The target is a YHS domain-containing protein from Bacteroidota.

Target sequence: MKNLLYVALFLLSTQSFAQNSDFYTEKGYAVMGYDVVAYFDNHAVAGNKAKYSYKYDGVLFAFSTTENLNKFKADPKQYLPQYGGHCSYAMATKGSKVSPDPEVFEIRDGKLHLFHRKKGLENWLEEGPEKLRDQADKNWAKLTKKE

Starting binder sequence: QLLNTPSGRSKYYDKKFKELMKRYEEARRNGGSKEELAELIQQIRNLADEEEAADEYFRRNGLDDDDDQ

Co-folded model of the target and the binder:
Amino acid sequence: MKNLLYVALFLLSTQSFAQNSDFYTEKGYAVMGYDVVAYFDNHAVAGNKAKYSYKYDGVLFAFSTTENLNKFKADPKQYLPQYGGHCSYAMATKGSKVSPDPEVFEIRDGKLHLFHRKKGLENWLEEGPEKLRDQADKNWAKLTKKE
Amino acid sequence: QLLNTPSGRSKYYDKKFKELMKRYEEARRNGGSKEELAELIQQIRNLADEEEAADEYFRRNGLDDDDDQ
Repeated sequence: MKNLLYVALFLLSTQSFAQNSDFYTEKGYAVMGYDVVAYFDNHAVAGNKAKYSYKYDGVLFAFSTTENLNKFKADPKQYLPQYGGHCSYAMATKGSKVSPDPEVFEIRDGKLHLFHRKKGLENWLEEGPEKLRDQADKNWAKLTKKE
Repeated sequence: QLLNTPSGRSKYYDKKFKELMKRYEEARRNGGSKEELAELIQQIRNLADEEEAADEYFRRNGLDDDDDQ
């Protein structure tokens, strides 16, 4: 009786860890712990996980300053990366979730786009980022279709 | 900083790439013409071609130092 109750309680506690699979994460952090607010000032910088972490939609975000943490808390959807932070070029061309390089990005029409490599961003800019964004949006909708 | 290692060349060109992307984003934000933006995209492409040529030059001539970083 006691051992069975302990096993049941242990199993319940381990099932409480849910994470939103739409985001690219490493060790629970979106965008490898880079400050998603800082990108909108054209800075790719790692956040301070110890001082400025915040959980949103089951995923951890790290920020480099108190100000950026507070901006995100006030309006998270303004700063979320497109396609969960997966490579925008791969999403457009293949409909695939490919990891980002957090140093390779662009802001377009107020939206954060990340890329796997510099070459992907170069191709994106040269091939037509607005058209590719429309393709990536369609592909992302298919992958994240909620019913 | 060190162009005679693959990692040193990568760091040098990554810095230059970031500088060009910053100029591109600033130009876009400030309403830059399509011609101005296309010129900046071409400079980004030219930088990539330069990196490729440097990598091939060092590899072809056996000039790379060991790089375990």

All structures and binding effects described here are computed, and none has been measured.

Q: What does F17S do to the starting design?

A: The variant scores below its parent, the best design so far, and is dropped. Phe17, in the binder's first helix, packs against the target's Lys118 and Leu121, whereas with serine no reliable bound arrangement is predicted. A small hydroxyl side chain probably cannot cover the leucine and the hydrocarbon stem of the lysine as an aromatic ring does.

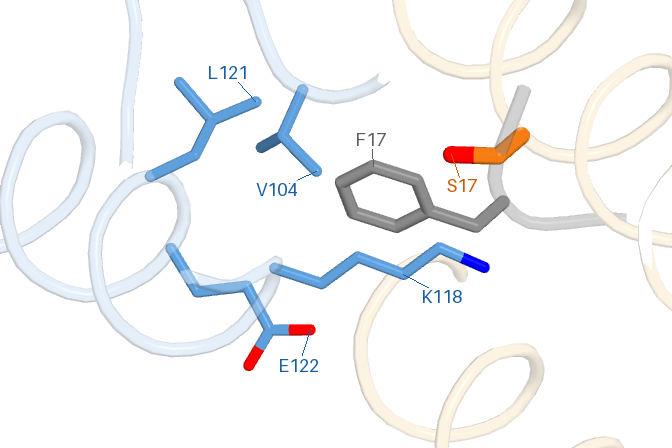
F17S is shown near the target's Val104, Lys118, Leu121 and Glu122, with the old side chain gray, the new one orange and target residues blue. In every panel, a dashed line is a polar contact in that particular model; the text counts only contacts that most of the models share.

Q: How does K18R+Y24V+R28A+I41V compare with the parent?

A: It is a poorer predicted binder, and the parent stays. In the binder's first helix, Lys18 forms a salt bridge with the target's Glu103, and Tyr24 hydrogen-bonds to the target's Arg108 while resting on Leu125. The binder's Arg28 lies against that same arginine and hydrogen-bonds to the backbone of the target's Ile107. Ile41, in the binder's second helix, also meets Leu125.

The variant has no dependable placement on the target. The shorter side chains plausibly give up both hydrogen bonds and nonpolar cover, but no single mutation can be blamed.

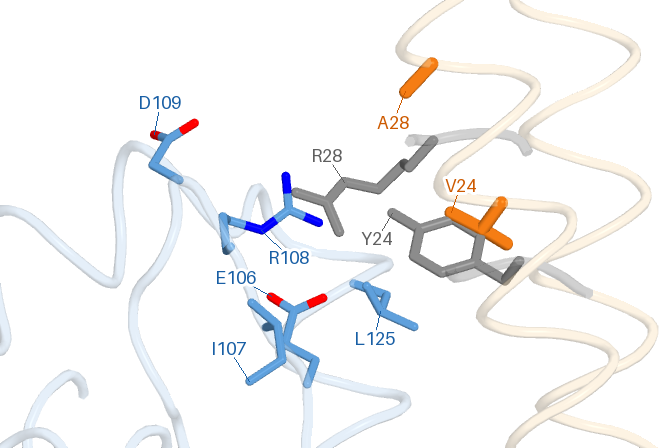
Y24V and R28A are shown with the target's Ile107, Arg108 and Leu125.

Q: What follows from M21E?

A: A predicted loss, so methionine is retained. Met21, in the binder's first helix, lies across the target's Leu121 and Leu125. With glutamate, the binding mode becomes uncertain. The likely cost is that a carboxylate pressed against leucines sheds water without finding a polar partner.

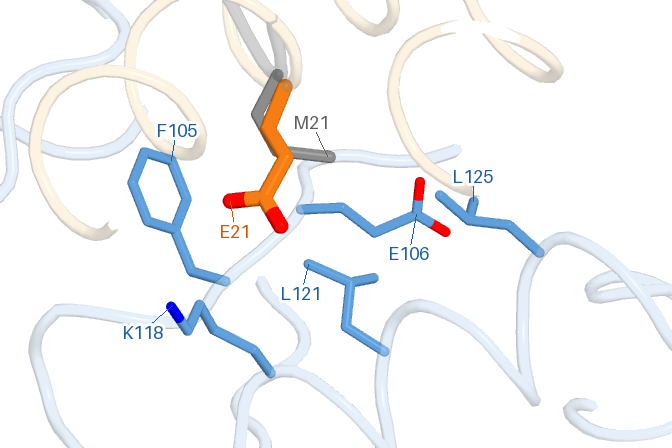
M21E is laid onto the parent's pose beside the target's Glu106, Leu121 and Leu125.

Q: What about K18L+E51N?

A: The pair is inferior by the score and is discarded. The binder's Lys18 pairs with the target's Glu103, and Glu51, in the binder's second helix, pairs with the target's Lys118. Both replacements are uncharged, and no convincing complex emerges. Losing complementary charges is a reasonable explanation, though the effects of the two mutations cannot be separated.

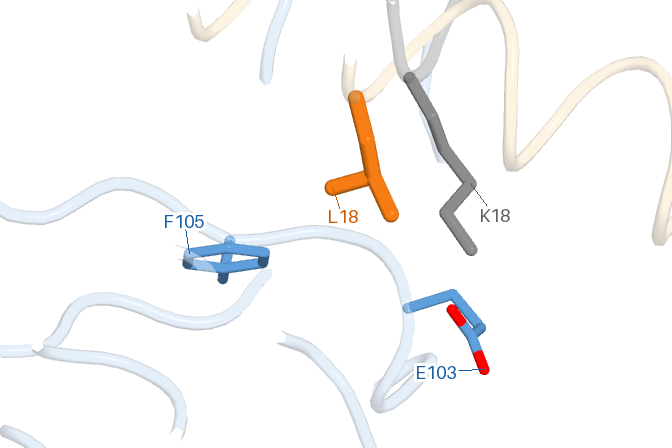
K18L is shown near the target's Glu103 and Phe105.

Q: How does K18N fare by itself?

A: It is predicted to be deleterious, and the binder keeps Lys18. Asparagine is polar but shorter and neutral, so it cannot reproduce the salt bridge to the target's Glu103. Lysine's reach or charge may be what counts, but the variant is placed too uncertainly to tell which.

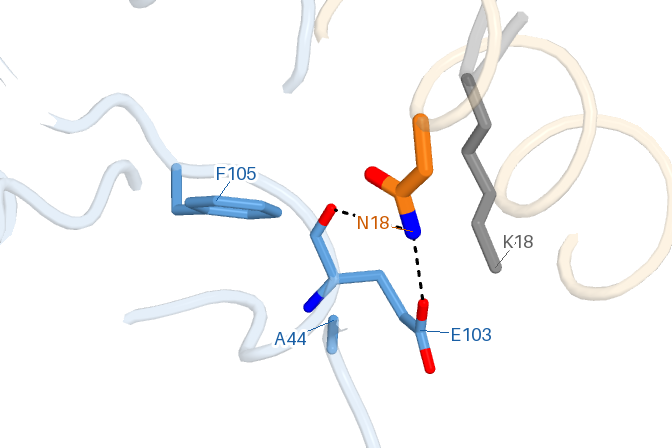
K18N is shown with the target's Ala44, Glu103 and Phe105.

Q: What happens with F17Q?

A: This variant scores below the parent and is set aside. Glutamine reaches farther than serine, yet it too yields no trustworthy model of the complex. Together, the two results suggest that the target's Lys118 and Leu121 favor the broad nonpolar face of the binder's Phe17 over a polar group.

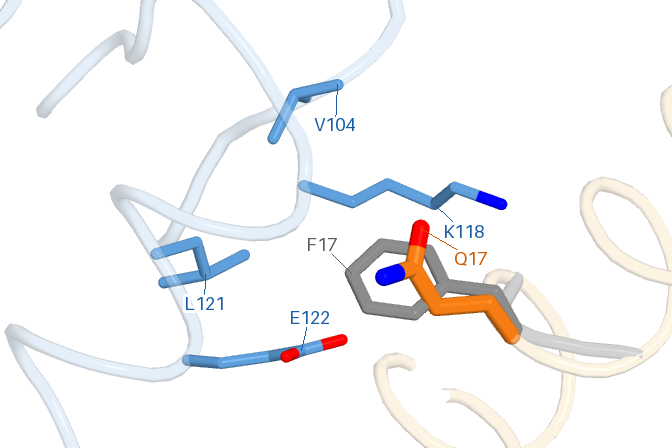
F17Q is overlaid on the parent's pose near the target's Val104, Lys118 and Leu121.

Q: What is the effect of E25Y+A48K?

A: The combination is predicted to be about neutral, and the parent is kept. Glu25, in the binder's first helix, sits near the target's Glu106, another negative charge. Ala48, in the binder's second helix, only grazes the target's Glu122.

The variant docks differently. Its Tyr25 packs against the target's Lys118 and hydrogen-bonds to Glu122, while its Lys48 just brushes the target's Glu126. These contacts belong to another arrangement, so they cannot be read as additions to the old interface.

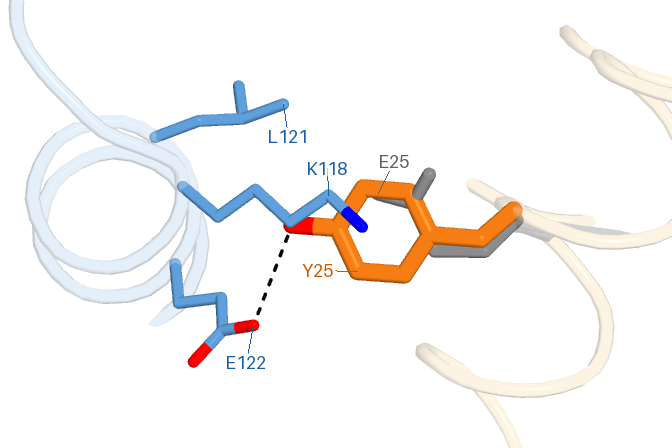
E25Y is shown with the target's Lys118, Leu121 and Glu122, with the old binder laid onto the new pose.

Q: Where does K18R+Y24M+E25H+R45N stand?

A: It is a poorer predicted binder and goes no further. The mutations alter the binder's Lys18, partner of the target's Glu103, and remove the acid of the binder's Glu25 from beside the target's Glu106. Methionine lacks the hydroxyl with which the binder's Tyr24 reaches the target's Arg108. In the binder's second helix, asparagine replaces Arg45, which forms salt bridges with the target's Glu122 and Glu126.

No clear docking is found. Any relief of repulsion may be outweighed by lost polar contacts, but the individual contributions are unknown.

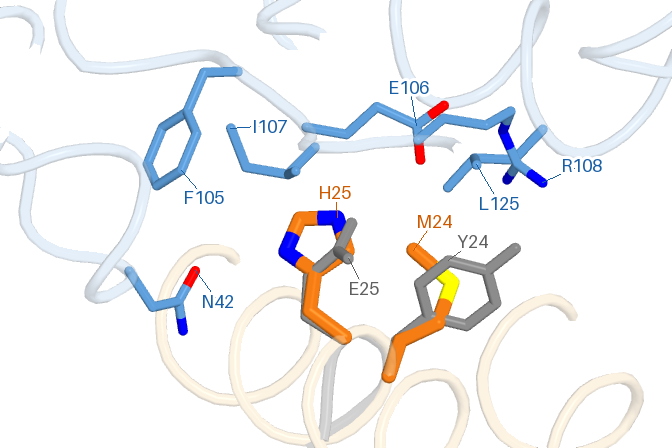
E25H and Y24M are laid onto the parent's pose near the target's Glu106, Arg108 and Leu125.

Q: What does D14S+L40I do?

A: It scores above the parent and takes its place. In the binder's first helix, Asp14 forms a salt bridge with the target's Lys118, and Ser14 makes a hydrogen bond to that lysine instead. Position 40, in the binder's second helix, has no consistent target contact as either leucine or isoleucine.

Elsewhere, the binder's Phe17 now also packs against the target's Val104, and the binder's Asp49 gains a salt bridge to the target's Lys119. A small adjustment in fit may explain the predicted gain, although neither mutation is tested alone.

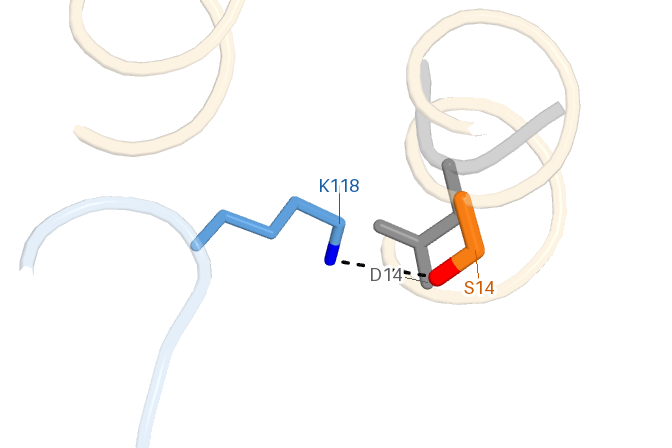
D14S is shown beside the target's Lys118.

Q: How does R45N alone affect this parent?

A: It brings a large predicted loss and is rejected. The binder's Arg45 lies along the target's Glu122 and forms salt bridges with it and with Glu126. With asparagine, the binder has no well-defined position. This acidic stretch of target helix appears to favor a long, positive side chain, and asparagine offers neither property.

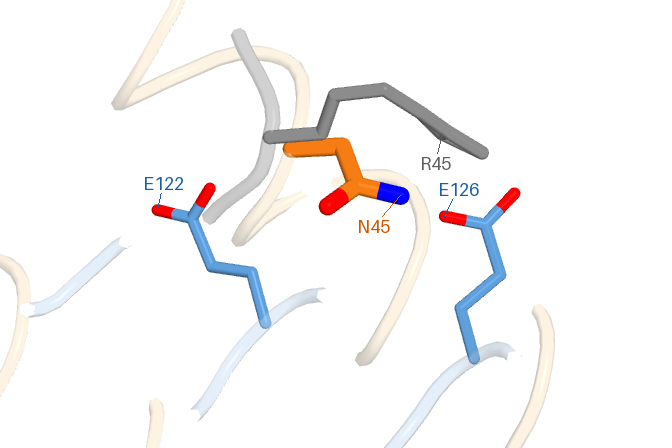
R45N is shown with the target's Glu122 and Glu126.

Q: What is the result of E51R?

A: The variant is far inferior by the score, so glutamate stays. The binder's Glu51 forms a salt bridge with the target's Lys118, and with arginine the complex is no longer modelled reliably. Reversing the charge presumably turns an attraction into a repulsion, right at the lysine that the binder's Ser14 and Phe17 also contact.

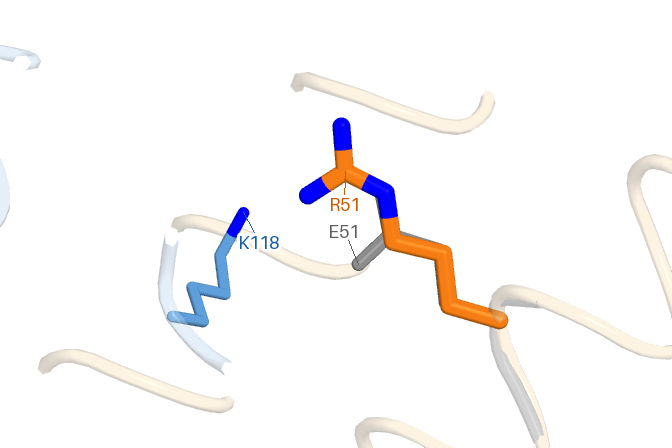
E51R is overlaid on the parent's pose beside the target's Lys118.

Q: And R45F?

A: It is predicted to be strongly deleterious, and Arg45 remains in the binder. Phenylalanine supplies bulk but has no charge to offer the target's Glu122 and Glu126, and no credible bound arrangement results. Taken with R45N, this suggests that neither size nor polarity alone is enough here.

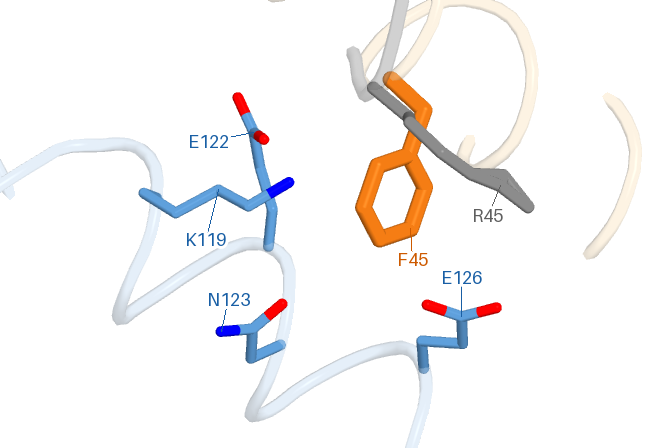
R45F is shown among the target's Lys119, Glu122, Asn123 and Glu126.

Q: How does E25R compare with the parent?

A: It scores below the parent and is not kept. The binder's Glu25 is close to the target's Glu106, so arginine could in principle replace repulsion with attraction. Instead, the predicted docking becomes uncertain, and the contacts do not explain why. A nearby like charge is not always an opportunity for improvement.

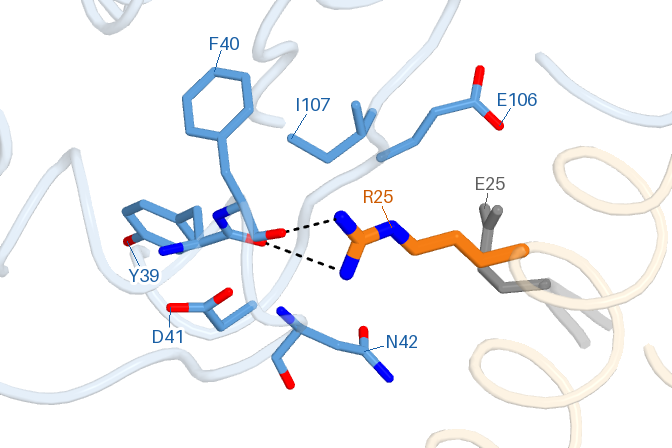
E25R is shown near the target's Asp41, Asn42, Glu106 and Ile107.

Q: What does P6K change?

A: It gives a predicted gain and is carried forward. Position 6, in the binder's first helix, makes no lasting contact with the target as proline or as lysine, so the contacts offer no explanation. An indirect effect on the helix's shape or the binder's overall charge is possible.

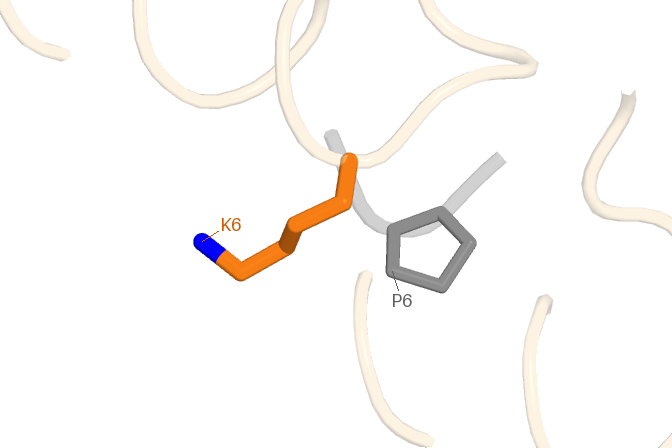
P6K is shown with no target residue close enough to be drawn.

Q: What comes of A48V?

A: The variant is a much better predicted binder and becomes the parent. In the current parent, Ala48 of the binder's second helix packs against the target's Lys119. Valine keeps that contact and extends it to Lys118. Its extra methyl groups probably fill space against the lysine stems, a reminder that charged residues also offer nonpolar surface.

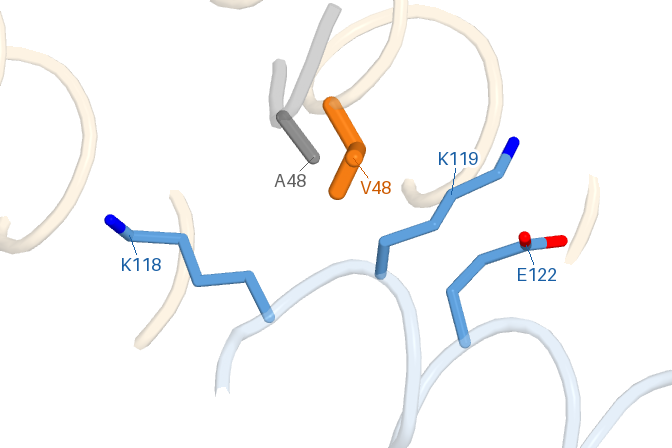
A48V is shown with the target's Lys118, Lys119 and Glu122.

Q: How does L2N+K22D+E39A+R45K fare?

A: The set is predicted to be beneficial, and all four mutations are kept. In the binder's first helix, Lys22 has no regular target partner, whereas Asp22 hydrogen-bonds to the target's Asn42. Binder positions 2, in a loop, and 39, in the second helix, make no persistent target contact before or after.

The binder's Lys45 still packs against the target's Glu122 and remains near the like-charged Lys119, but it lacks arginine's salt bridges to Glu122 and Glu126. The binder's Lys18 also loses its salt bridge to the target's Glu103. Those particular pairings therefore seem dispensable in this design. The new hydrogen bond may help, but no mutation can be credited separately.

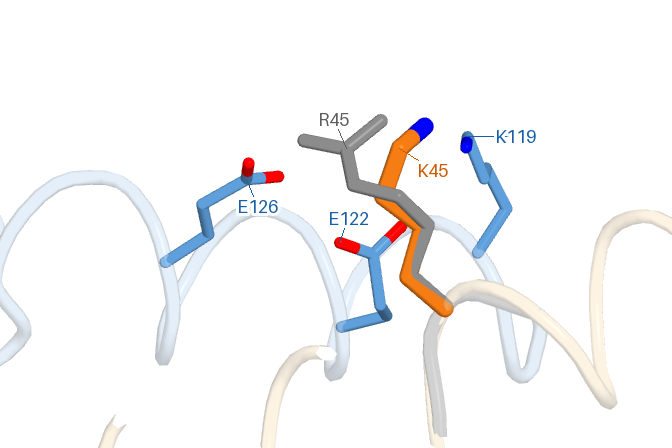
R45K is shown with the target's Lys119, Glu122 and Glu126.

Q: What is the effect of M21R+D22S+R28Y+I44G?

A: It scores far below the parent, which is retained. The binder's Met21 covers the target's Leu121 and Leu125, while Arg21 keeps only Leu121 and forms a salt bridge with Glu106. The binder's Ser22 merely skims the target's Asn42, to which Asp22 hydrogen-bonds. The binder's Tyr28 hydrogen-bonds to the target's Arg108 and Glu130 but gives up Arg28's bond to the Ile107 backbone. In the binder's second helix, Ile44 packs against the target's Glu122, which Gly44 hardly reaches.

Elsewhere, the binder's Phe17 gains contact with the target's Glu122, and the binder's Lys45 leaves the target's Lys119 to pack and pair with Glu126. The new contacts apparently fail to offset lost packing, and glycine may also destabilize the helix, though the blame cannot be divided.

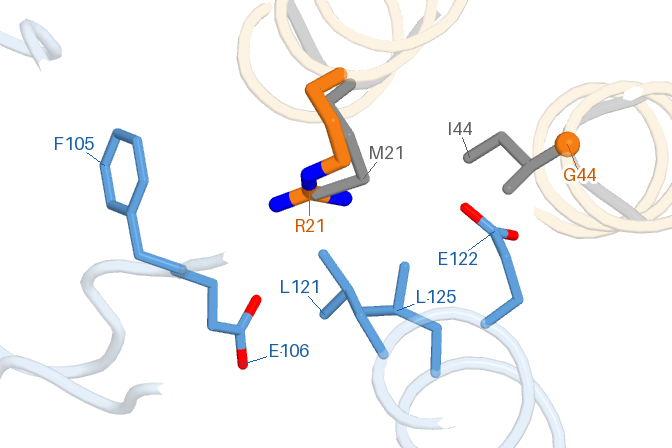
M21R and I44G are shown with the target's Glu106, Leu121, Glu122 and Leu125.

The best design overall carries L2N+P6K+D14S+K22D+E39A+L40I+R45K+A48V. It is a far better predicted binder than the starting design, and its interface is modelled with confidence.

Final binder sequence: QNLNTKSGRSKYYSKKFKELMDRYEEARRNGGSKEELAAIIQQIKNLVDEEEAADEYFRRNGLDDDDDQ

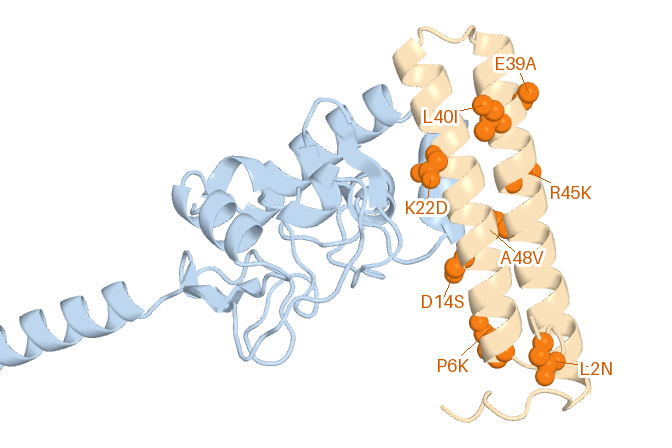
The whole final complex is shown with the target pale blue, the binder pale orange and the side chains that differ from the start as orange spheres.

The predictions favor nonpolar cover along the target helix that runs from Lys118 to Glu126. The binder's Phe17 meets Lys118 and Leu121, Met21 spans Leu121 and Leu125, and Tyr24 and Ile41 also rest on Leu125. The binder's Ile44 lies against Glu122, and a compact, branched valine at binder position 48 fits the stems of Lys118 and Lys119.

Around this core, the predictions favor complementary charges. The binder's Asp49, Glu51 and Glu52 pair with the target's Lys119, Lys118 and Arg117, respectively, and a long, positive arginine or lysine suits binder position 45 beside the target's Glu122. Hydrogen bonds complete the interface: the binder's Ser14 reaches the target's Lys118, Lys18 and Asp22 reach Asn42, Tyr24 reaches Arg108, and Arg28 reaches the Ile107 backbone. Several of these residues are never changed alone, so their individual value is uncertain.

On the binder, the predictions argue against polar replacements for Phe17, an acid at position 21, asparagine at 18, asparagine or phenylalanine at 45, and arginine at 25 or 51. They also caution against giving up close packing in exchange for new polar contacts.